# Side-chain replacements in an antibody Fv directed at a transposase

Target, a transposase or one domain of it: MSAAAETLISLLLPEGILDYFELTQVEKEGKMLNIYLEEKNIAPDGYSNKDLESKGFFPEVSIQDFPIRGQKVALCIKRRRWTVKKTGEIISRDWDLVRKGARMTTEFGLFLKGIFG

Starting Fv, numbered sequentially along each chain: VH: EVQLVESGGGLVQPGGSLRLSCAASGFTSLLATDNWVRQAPGKGLEWVGEILVIVLLQTTHYAESVKGRFTISRDDSKNSLYLQMNSLKTEDTAVYYCARIHLRLVDGKITQGKKSPWGQGTTVTVSS VL: DIVMTQTPLSLSVTPGQPASISCKSSQSLVNSNGITQLNWVLQKPGQSPQRLIYEVSNRSSGVPDRFSGSGSGTDFTLKISRVEAEDVGVYYCMQYLNLRTFGQGTKLEIK

Folding the sequences together gives this model.
């Protein structure tokens, strides 16, 4: 697999998104590109992965992104949930803290608003 | 789940041509490698070729035994994969399977995903 | 061409016992990204092949956790911790570093 192909795919996405999400599928639906992203199983700030068990995902959220070469683009995003092993509490990443603590592009900001929305 | 269904197999004389089809359910994938794999009677699996699709890029590769005689293509409007077989030989007699390997991008690297469907196979017999 | 050699070619196992299948490649299967490009494929009697393991050790969807893959470089192993009747079939390793090449297959049977 060429490094150029990997770089090209990364450029199709909002800057910063692949720090938190994995690209799991790309599909063509008529004139729409559906790009599927799943949140990495990396503990949110304040937790260690060994203290958590992945509890699957919230319902998928679709967010319209900029067209790519005249193709409409939808980002189809699954955010992860975890169970805290000791307490049984269900938690998720606090995207407000991520937004405040990270360099944010306009595209990534729109993505975060879609998740909260 | 994506399902793959092959068709187009049959009896053909040496030197003849045949076109196999593989219909996929669901939407057209733009991040996958679609493969043809064959199995001669009583033998193991032999890879025939692939079409690798990475969004806007498509690349084909073939086993040496079929290079120049077989051509793999896709028709995205029909969500279908094809194997055009020309100059057929008796040693091409086999069950032909299509298989898709879904790909992912993880930490900037393309890797295989958890799903890799196979079709049921279609039989090609090359004999006089 | 990369040659894939499996041992044994046939294996007969008492139900509930472990099984181990070896696969050796003629050259390293590690690509430029450091990813080892080795899969395991199972063909049950009368069925189409199915991928069991990808990238040495990752189980495909629906594959029970009694199946595990390991290895590095040129030497790879598929293990079944407790063989069940449904595990009967022919197991192939497959390299995908340069084109695709299957091993000869290992037929697993129940005693």
């Amino acid at each position: 697999m060429s490094a150029a192909a990997e770089t090209l795919i990364s450029l199709l996405l909002p800057e910063g998104i692949l720090d938190y999400f994995e690209l799991t599928q790309v599909e063509k639906e008529g004139k729409m590109l559906n790009i599927y992203l799943e949140e990495k199983n990396i503990a949110p700030d304040g937790y260690s992965n060994k203290d958590l068990e992945s509890k699957g995902f919230f319902p998928e959220v679709s967010i319209q992104d900029f067209p790519i070469r005249g193709q409409k683009v939808a980002l189809c995003i699954k955010r992860r949930r975890w169970t805290v092993k000791k307490t049984g509490e269900i938690i998720s990443r606090d995207w407000d803290l991520v937004r405040k603590g990270a360099r944010m592009t306009t595209e990534f900001g729109l993505f975060l608003k879609g998740i909260f929305g | 789940e994506v399902q793959l269904v092959e068709s187009g197999g049959g009896l053909v004389q040496p030197g003849g041509s045949l076109r196999l089809s593989c219909a996929a359910s669901g939407f057209t994938s733009l991040l996958a490698t679609d493969n043809w794999v064959r199995q001669a009677p009583g033998k193991g699996l032999e890879w025939v070729g692939e079409i690798l699709v990475i969004v806007l890029l498509q690349t084909t590769h073939y086993a040496e035994s079929v290079k120049g005689r077989f051509t793999i293509s896709r028709d995205d409007s029909k969500n279908s994969l094809y194997l055009q077989m020309n100059s057929l030989k008796t040693e091409d007699t086999a069950v032909y399977y299509c298989a898709r390997i879904h790909l992912r991008l993880v930490d900037g690297k393309i890797t295989q995903g958890k799903k890799s469907p196979w079709g049921q196979g279609t039989t090609v017999t090359v004999s006089s | 061409d990369i040659v894939m050699t499996q041992t044994p070619l046939s294996l007969s196992v008492t139900p509930g016992q472990p099984a181990s299948i070896s696969c050796k490649s003629s050259q390293s299967l590690v690509n430029s990204n450091g990813i080892t490009q080795l899969n395991w494929v199972l063909q049950k009697p009368g069925q189409s092949p199915q991928r069991l393991i990808y990238e040495v050790s990752n189980r495909s969807s629906g594959v029970p956790d009694r199946f595990s893959g390991s290895g590095s470089g040129t030497d790879f192993t598929l293990k079944i911790s407790r063989v069940e009747a449904e595990d009967v079939g022919v197991y192939y390793c497959m390299q995908y570093l340069n084109l695709r090449t299957f091993g000869q297959g290992t037929k697993l049977e129940i005693k």

All structures and binding outcomes described here were computed predictions, and none was measured experimentally.

## CDR-H1 and CDR-H3 along the target strand

The first mutant combined H:Thr28→Arg, H:Asp34→Glu and L:Gln37→Leu (H: and L: mark the binder's heavy and light chains; target residues have no prefix). H:Thr28 shared a backbone hydrogen bond with Lys28, while the other two had no consistent target contact. The mutant was expected to be a weaker binder than the starting design, which remained the current lead. It could not be placed reliably on the target, leaving no contacts to interpret.

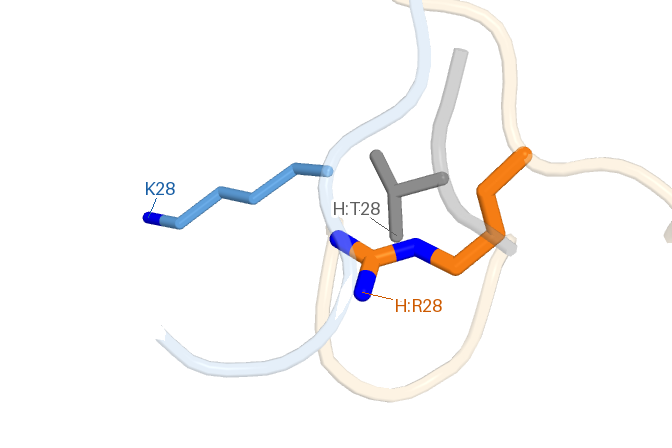
H:Thr28→Arg beside Lys28, with the old side chain in gray, the new one in orange and the target in blue. The close-ups each come from a single predicted structure, whose polar contacts are dashed; only those that persist from model to model count as bonds in the text.

Next came H:Phe27→Asn, H:Arg104→Tyr and H:Val106→Glu. H:Phe27 lay against Glu27 and Glu29, H:Arg104 touched Thr24 and formed salt bridges with Glu22 and Glu38, and H:Val106 rested on Glu22. The result was a predicted loss, again without a dependable binding geometry. Removing a positive charge and adding a negative one near Glu22 may have been unfavorable, as may losing the ring at H:27, but these effects were not separated.

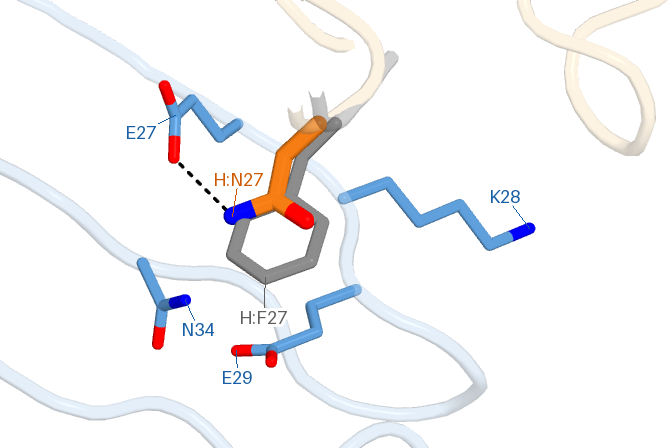
H:Phe27→Asn with target Glu27, Lys28, Glu29 and Asn34.

Another mutant joined H:Thr28→Ile, at the backbone bond to Lys28, with H:Ser29→Ala, where serine grazed Val26 and Glu27, and H:Arg104→Asn, at the salt bridges. Predicted binding was about the same, and the mutant was not kept. H:Ile28 preserved the backbone bond, H:Ala29 grazed Val26 and H:Asn104 still touched Thr24. The salt bridges disappeared, as did packing of H:Leu31 and H:Leu105 against Leu23. The bridges therefore seemed dispensable, unless the other replacements compensated.

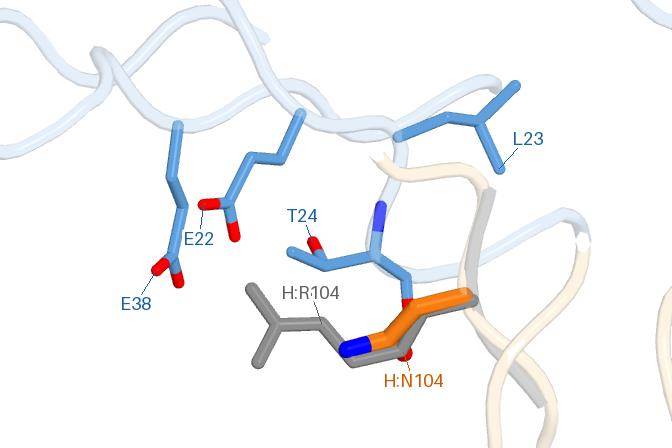
H:Arg104→Asn with target Glu22, Leu23, Thr24 and Glu38.

H:Thr28→Arg was then made alone, at the residue whose backbone paired with Lys28. This mutant was expected to bind more weakly and was discarded. No reliable complex emerged, so this replacement could have accounted for the first mutant's result. Threonine and isoleucine are both uncharged and β-branched, which suits an extended backbone; arginine may have lacked that preference or been repelled by Lys28.

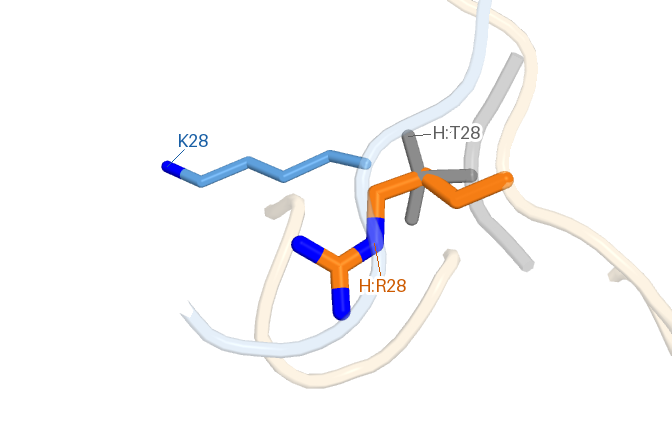
The single replacement H:Thr28→Arg beside target Lys28.

## Polar contacts with the helix and the strand

L:Asn33→Arg altered a CDR-L1 residue that hydrogen-bonded to Glu6 on a target helix. Predicted binding was essentially unchanged, and the asparagine stayed. Arginine formed a salt bridge with the same glutamate, perhaps an even trade once the cost of desolvating and ordering a long, charged side chain was paid.

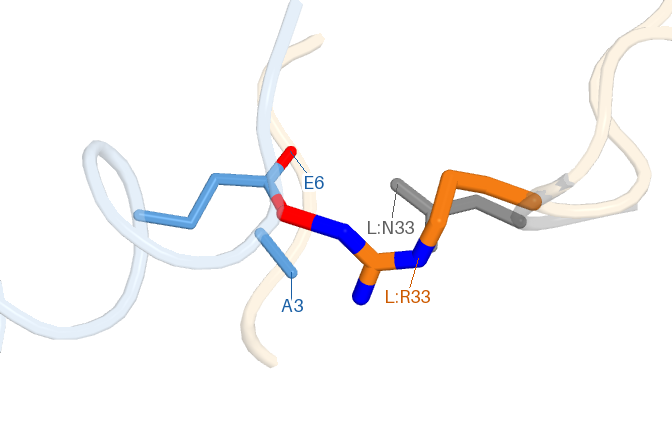
L:Asn33→Arg with target Ala3 and Glu6.

In CDR-H1, H:Ser29→Gln lengthened a side chain that had only brushed Val26 and Glu27. The mutant was expected to be a stronger binder and became the current lead. Glutamine hydrogen-bonded to Gln25 and Glu27. Alternate residues of a strand project to the same side, and the longer amide probably reached a pair of partners that serine could not.

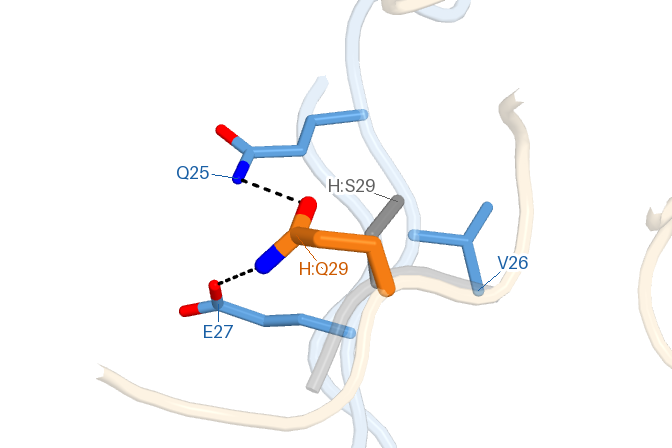
H:Ser29→Gln with target Gln25, Val26 and Glu27.

H:Ile101→Thr changed a CDR-H3 residue with no persistent target contact. It made no appreciable difference to predicted binding and was not adopted. Threonine likewise did not engage the target, which plausibly explained the tolerance.

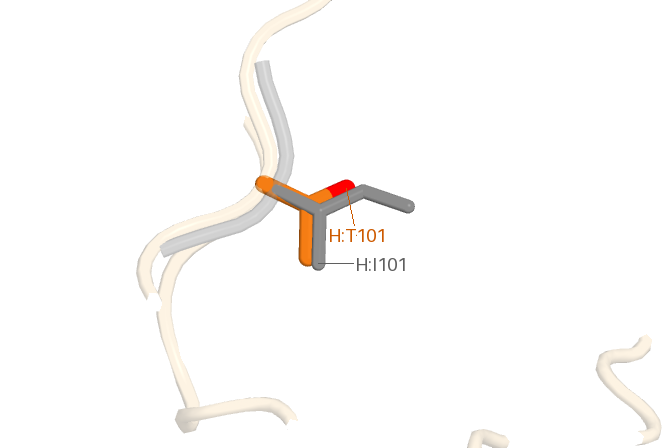
H:Ile101→Thr, with no target residue near enough to be drawn.

The following mutant carried H:Gln29→Ser, H:Ile110→Leu and L:Ser60→Asp. H:Gln29 bonded to Gln25 and Glu27, H:Ile110 met Glu6 through packing and a backbone hydrogen bond, and L:Ser60 had no regular partner. A predicted loss left the current lead in place. H:Leu110 retained the Glu6 contacts and H:Ser29 merely skimmed Val26, while L:Asp60 remained unengaged. The missing glutamine hydrogen bonds were the likeliest cause, given the earlier single replacement at H:29.

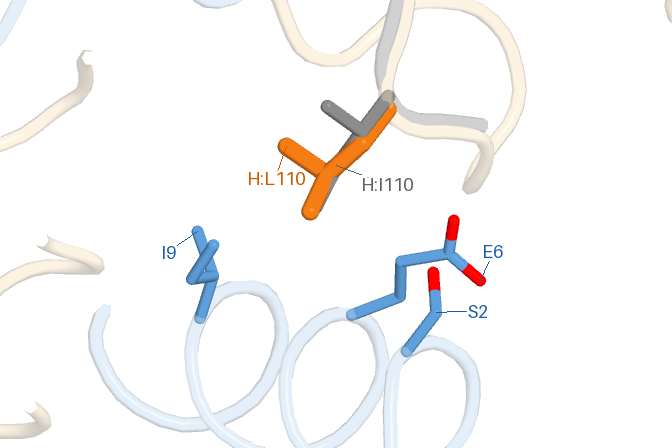
H:Ile110→Leu with target Ser2, Glu6 and Ile9.

## The two ends of the target strand

H:Phe27→Leu, H:His102→Tyr and L:Asn31→Arg were introduced together. The phenylalanine covered Glu27 and Glu29, the histidine just reached Gln25, and the asparagine had no stable contact. The combination gave a predicted gain and became the current lead. H:Leu27 kept both glutamate contacts, H:Tyr102 packed against Gln25, L:Arg31 lightly touched Ser2, and H:Leu30 gained contact with Glu27. Closer packing along the strand was a plausible explanation, although no single replacement could be credited.

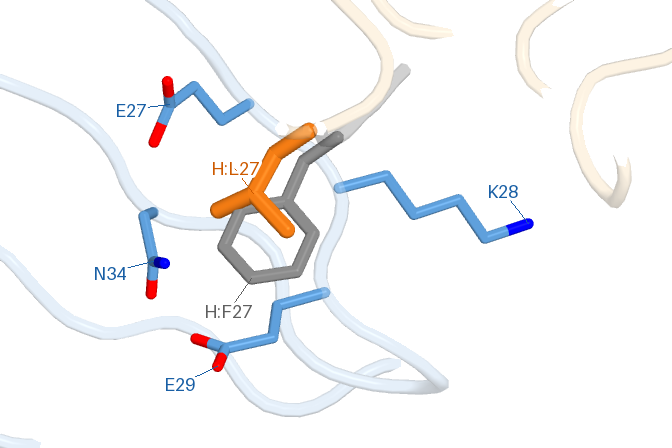
H:Phe27→Leu with target Glu27, Lys28, Glu29 and Asn34.

At the strand's other end, H:Leu105→Thr replaced a residue that leaned on Glu6 and Ile9 while its backbone paired with Leu23. This mutant was expected to be a stronger binder and took over as the current lead. Threonine kept the pairing, packed against Leu23, and added hydrogen bonds to Glu22 and the Leu23 backbone. A small hydroxyl-bearing side chain probably satisfied polar groups at the strand edge that leucine could not.

Other contacts shifted as well. H:Leu57 met Leu8, and H:Asp107 gained a backbone hydrogen bond with Glu22, although their negative charges now lay close. H:Arg104 lost its bridge to Glu22, H:Gln29 its packing on Gln25, and H:Leu30 its contact with Glu27.

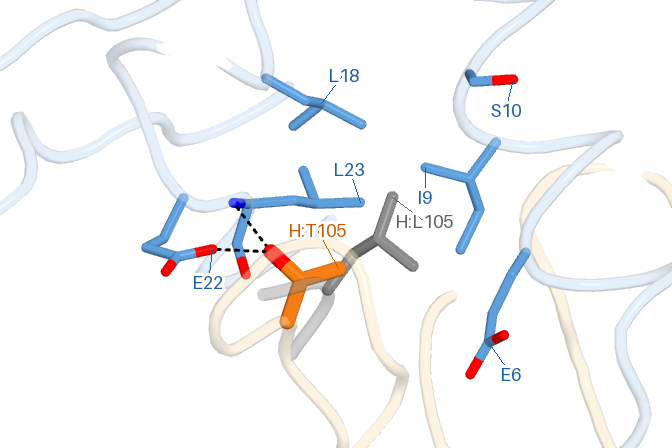
H:Leu105→Thr with target Glu6, Ile9, Ser10, Leu18, Glu22 and Leu23.

## The target's N-terminal region

L:Arg31→Asn restored the original residue where arginine now made glancing contact with Met1. Predicted binding held level, and the current lead kept its arginine. Asparagine had no lasting contact, which suggested that the earlier triple mutant owed its predicted gain to one or both heavy-chain replacements.

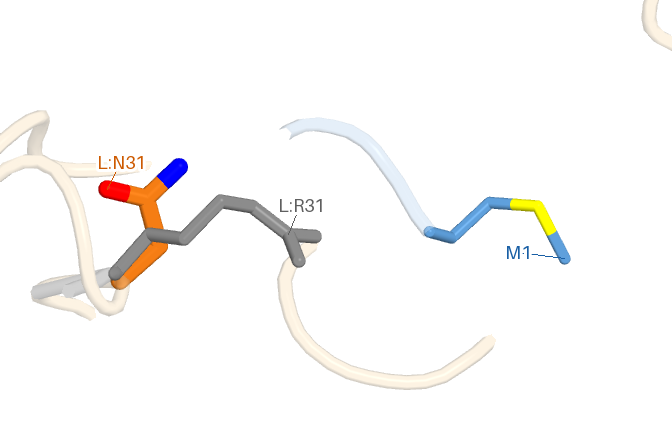
L:Arg31→Asn beside target Met1.

H:Lys109→Phe put an aromatic ring where lysine had scarcely reached Glu6. The predicted effect was neutral, and the replacement was not carried forward. The ring settled against Glu6, but L:Asn33 lost its hydrogen bond to that residue, so the two changes may have cancelled.

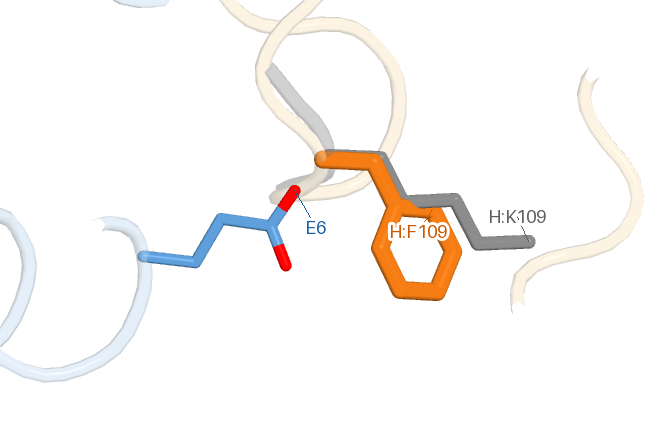
H:Lys109→Phe beside target Glu6.

## The glutamates of the target strand

H:Leu27→Glu, H:Gln29→Met and L:Asn33→Arg were tested jointly. The leucine lay across Glu27 and Glu29, the glutamine bonded to Gln25 and Glu27, and the asparagine bonded to Glu6. The mutant was expected to be a weaker binder and was set aside. H:Glu27 kept the packing but brought a negative charge near Glu29, while H:Met29 touched Gln25 and Glu27 without hydrogen bonding. L:Arg33 again bridged to Glu6. Because that replacement had been neutral alone, repulsion at H:27, lost bonds at H:29, or both were probably responsible.

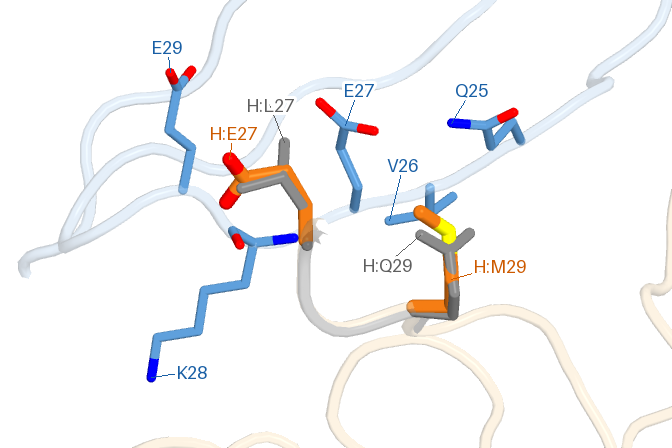
H:Leu27→Glu and H:Gln29→Met with target residues Gln25 through Glu29.

H:Asp107→Asn removed the charge from a residue that sat near Glu22 and shared a backbone hydrogen bond with it. Predicted binding hardly moved, so the aspartate remained. Asparagine kept the bond without the like-charge pairing, implying that the repulsion had cost little, perhaps because solvent screened it.

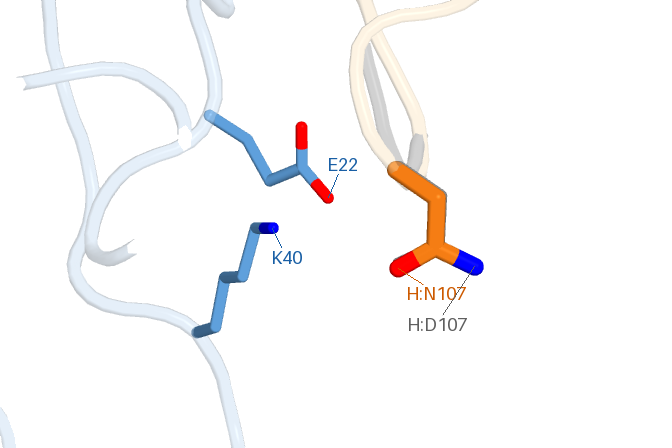
H:Asp107→Asn with target Glu22 and Lys40.

H:Leu27→Asn was combined with H:Leu103→Ser and H:Lys109→Arg. H:Leu27 rested on Glu27 and Glu29, whereas H:Leu103 and H:Lys109 made marginal contact with Thr24 and Glu6, respectively. The outcome was a predicted loss, and the current lead stood. H:Asn27 kept its packing and added a hydrogen bond to Glu27, H:Leu30 regained contact with Glu27, and the marginal contacts persisted. These contacts did not explain the result.

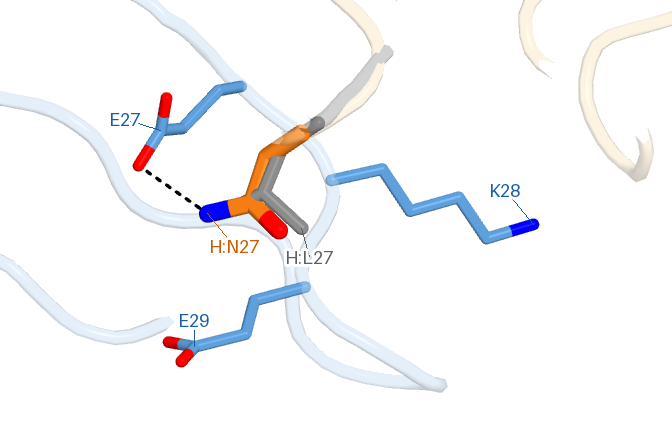
H:Leu27→Asn with target Glu27, Lys28 and Glu29.

## The interface as a whole

The best design carried H:Phe27→Leu, H:Ser29→Gln, H:His102→Tyr, H:Leu105→Thr and L:Asn31→Arg. Its interface was modelled with confidence, and it was expected to be a far stronger binder than the starting Fv.

Its sequence was: VH: EVQLVESGGGLVQPGGSLRLSCAASGLTQLLATDNWVRQAPGKGLEWVGEILVIVLLQTTHYAESVKGRFTISRDDSKNSLYLQMNSLKTEDTAVYYCARIYLRTVDGKITQGKKSPWGQGTTVTVSS VL: DIVMTQTPLSLSVTPGQPASISCKSSQSLVRSNGITQLNWVLQKPGQSPQRLIYEVSNRSSGVPDRFSGSGSGTDFTLKISRVEAEDVGVYYCMQYLNLRTFGQGTKLEIK

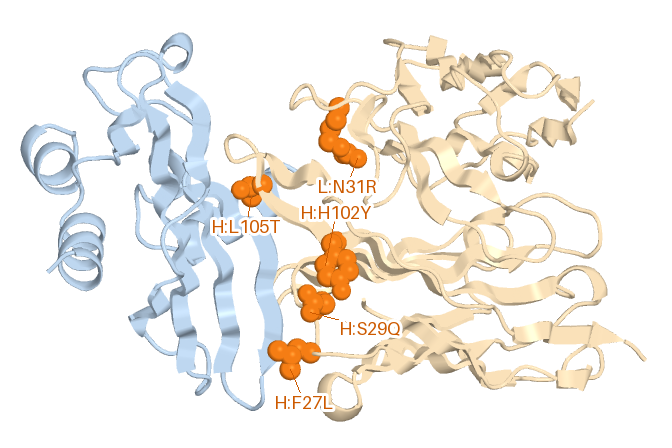
The final complex, with the target in pale blue, the binder in pale orange and side chains that differ from the start as orange spheres.

The predictions favored a binder that followed the Glu22–Glu29 strand, pairing the backbones of H:28, H:30 and H:105 with Lys28, Val26 and Leu23. The clearest preferences were for neutral hydrogen-bonding side chains: glutamine at H:29 and threonine at H:105. Leucine at H:27 and tyrosine at H:102 were favored jointly, and H:28 accepted threonine or isoleucine. H:Ile110 and L:Asn33 engaged the helix at Glu6. Hydrophobic CDR-H2 residues covered Met1, Leu8, Ile9, Leu12 and Ile68, although these binder positions were never varied.

The predictions disfavored arginine at H:28 and the loss of glutamine at H:29. Polar or acidic residues at H:27 also appeared unfavorable, though only in combined mutants. Salt bridges from H:104 or L:33 offered no evident predicted advantage, so the predictions favored hydrogen bonds and packing along the strand over charge pairing.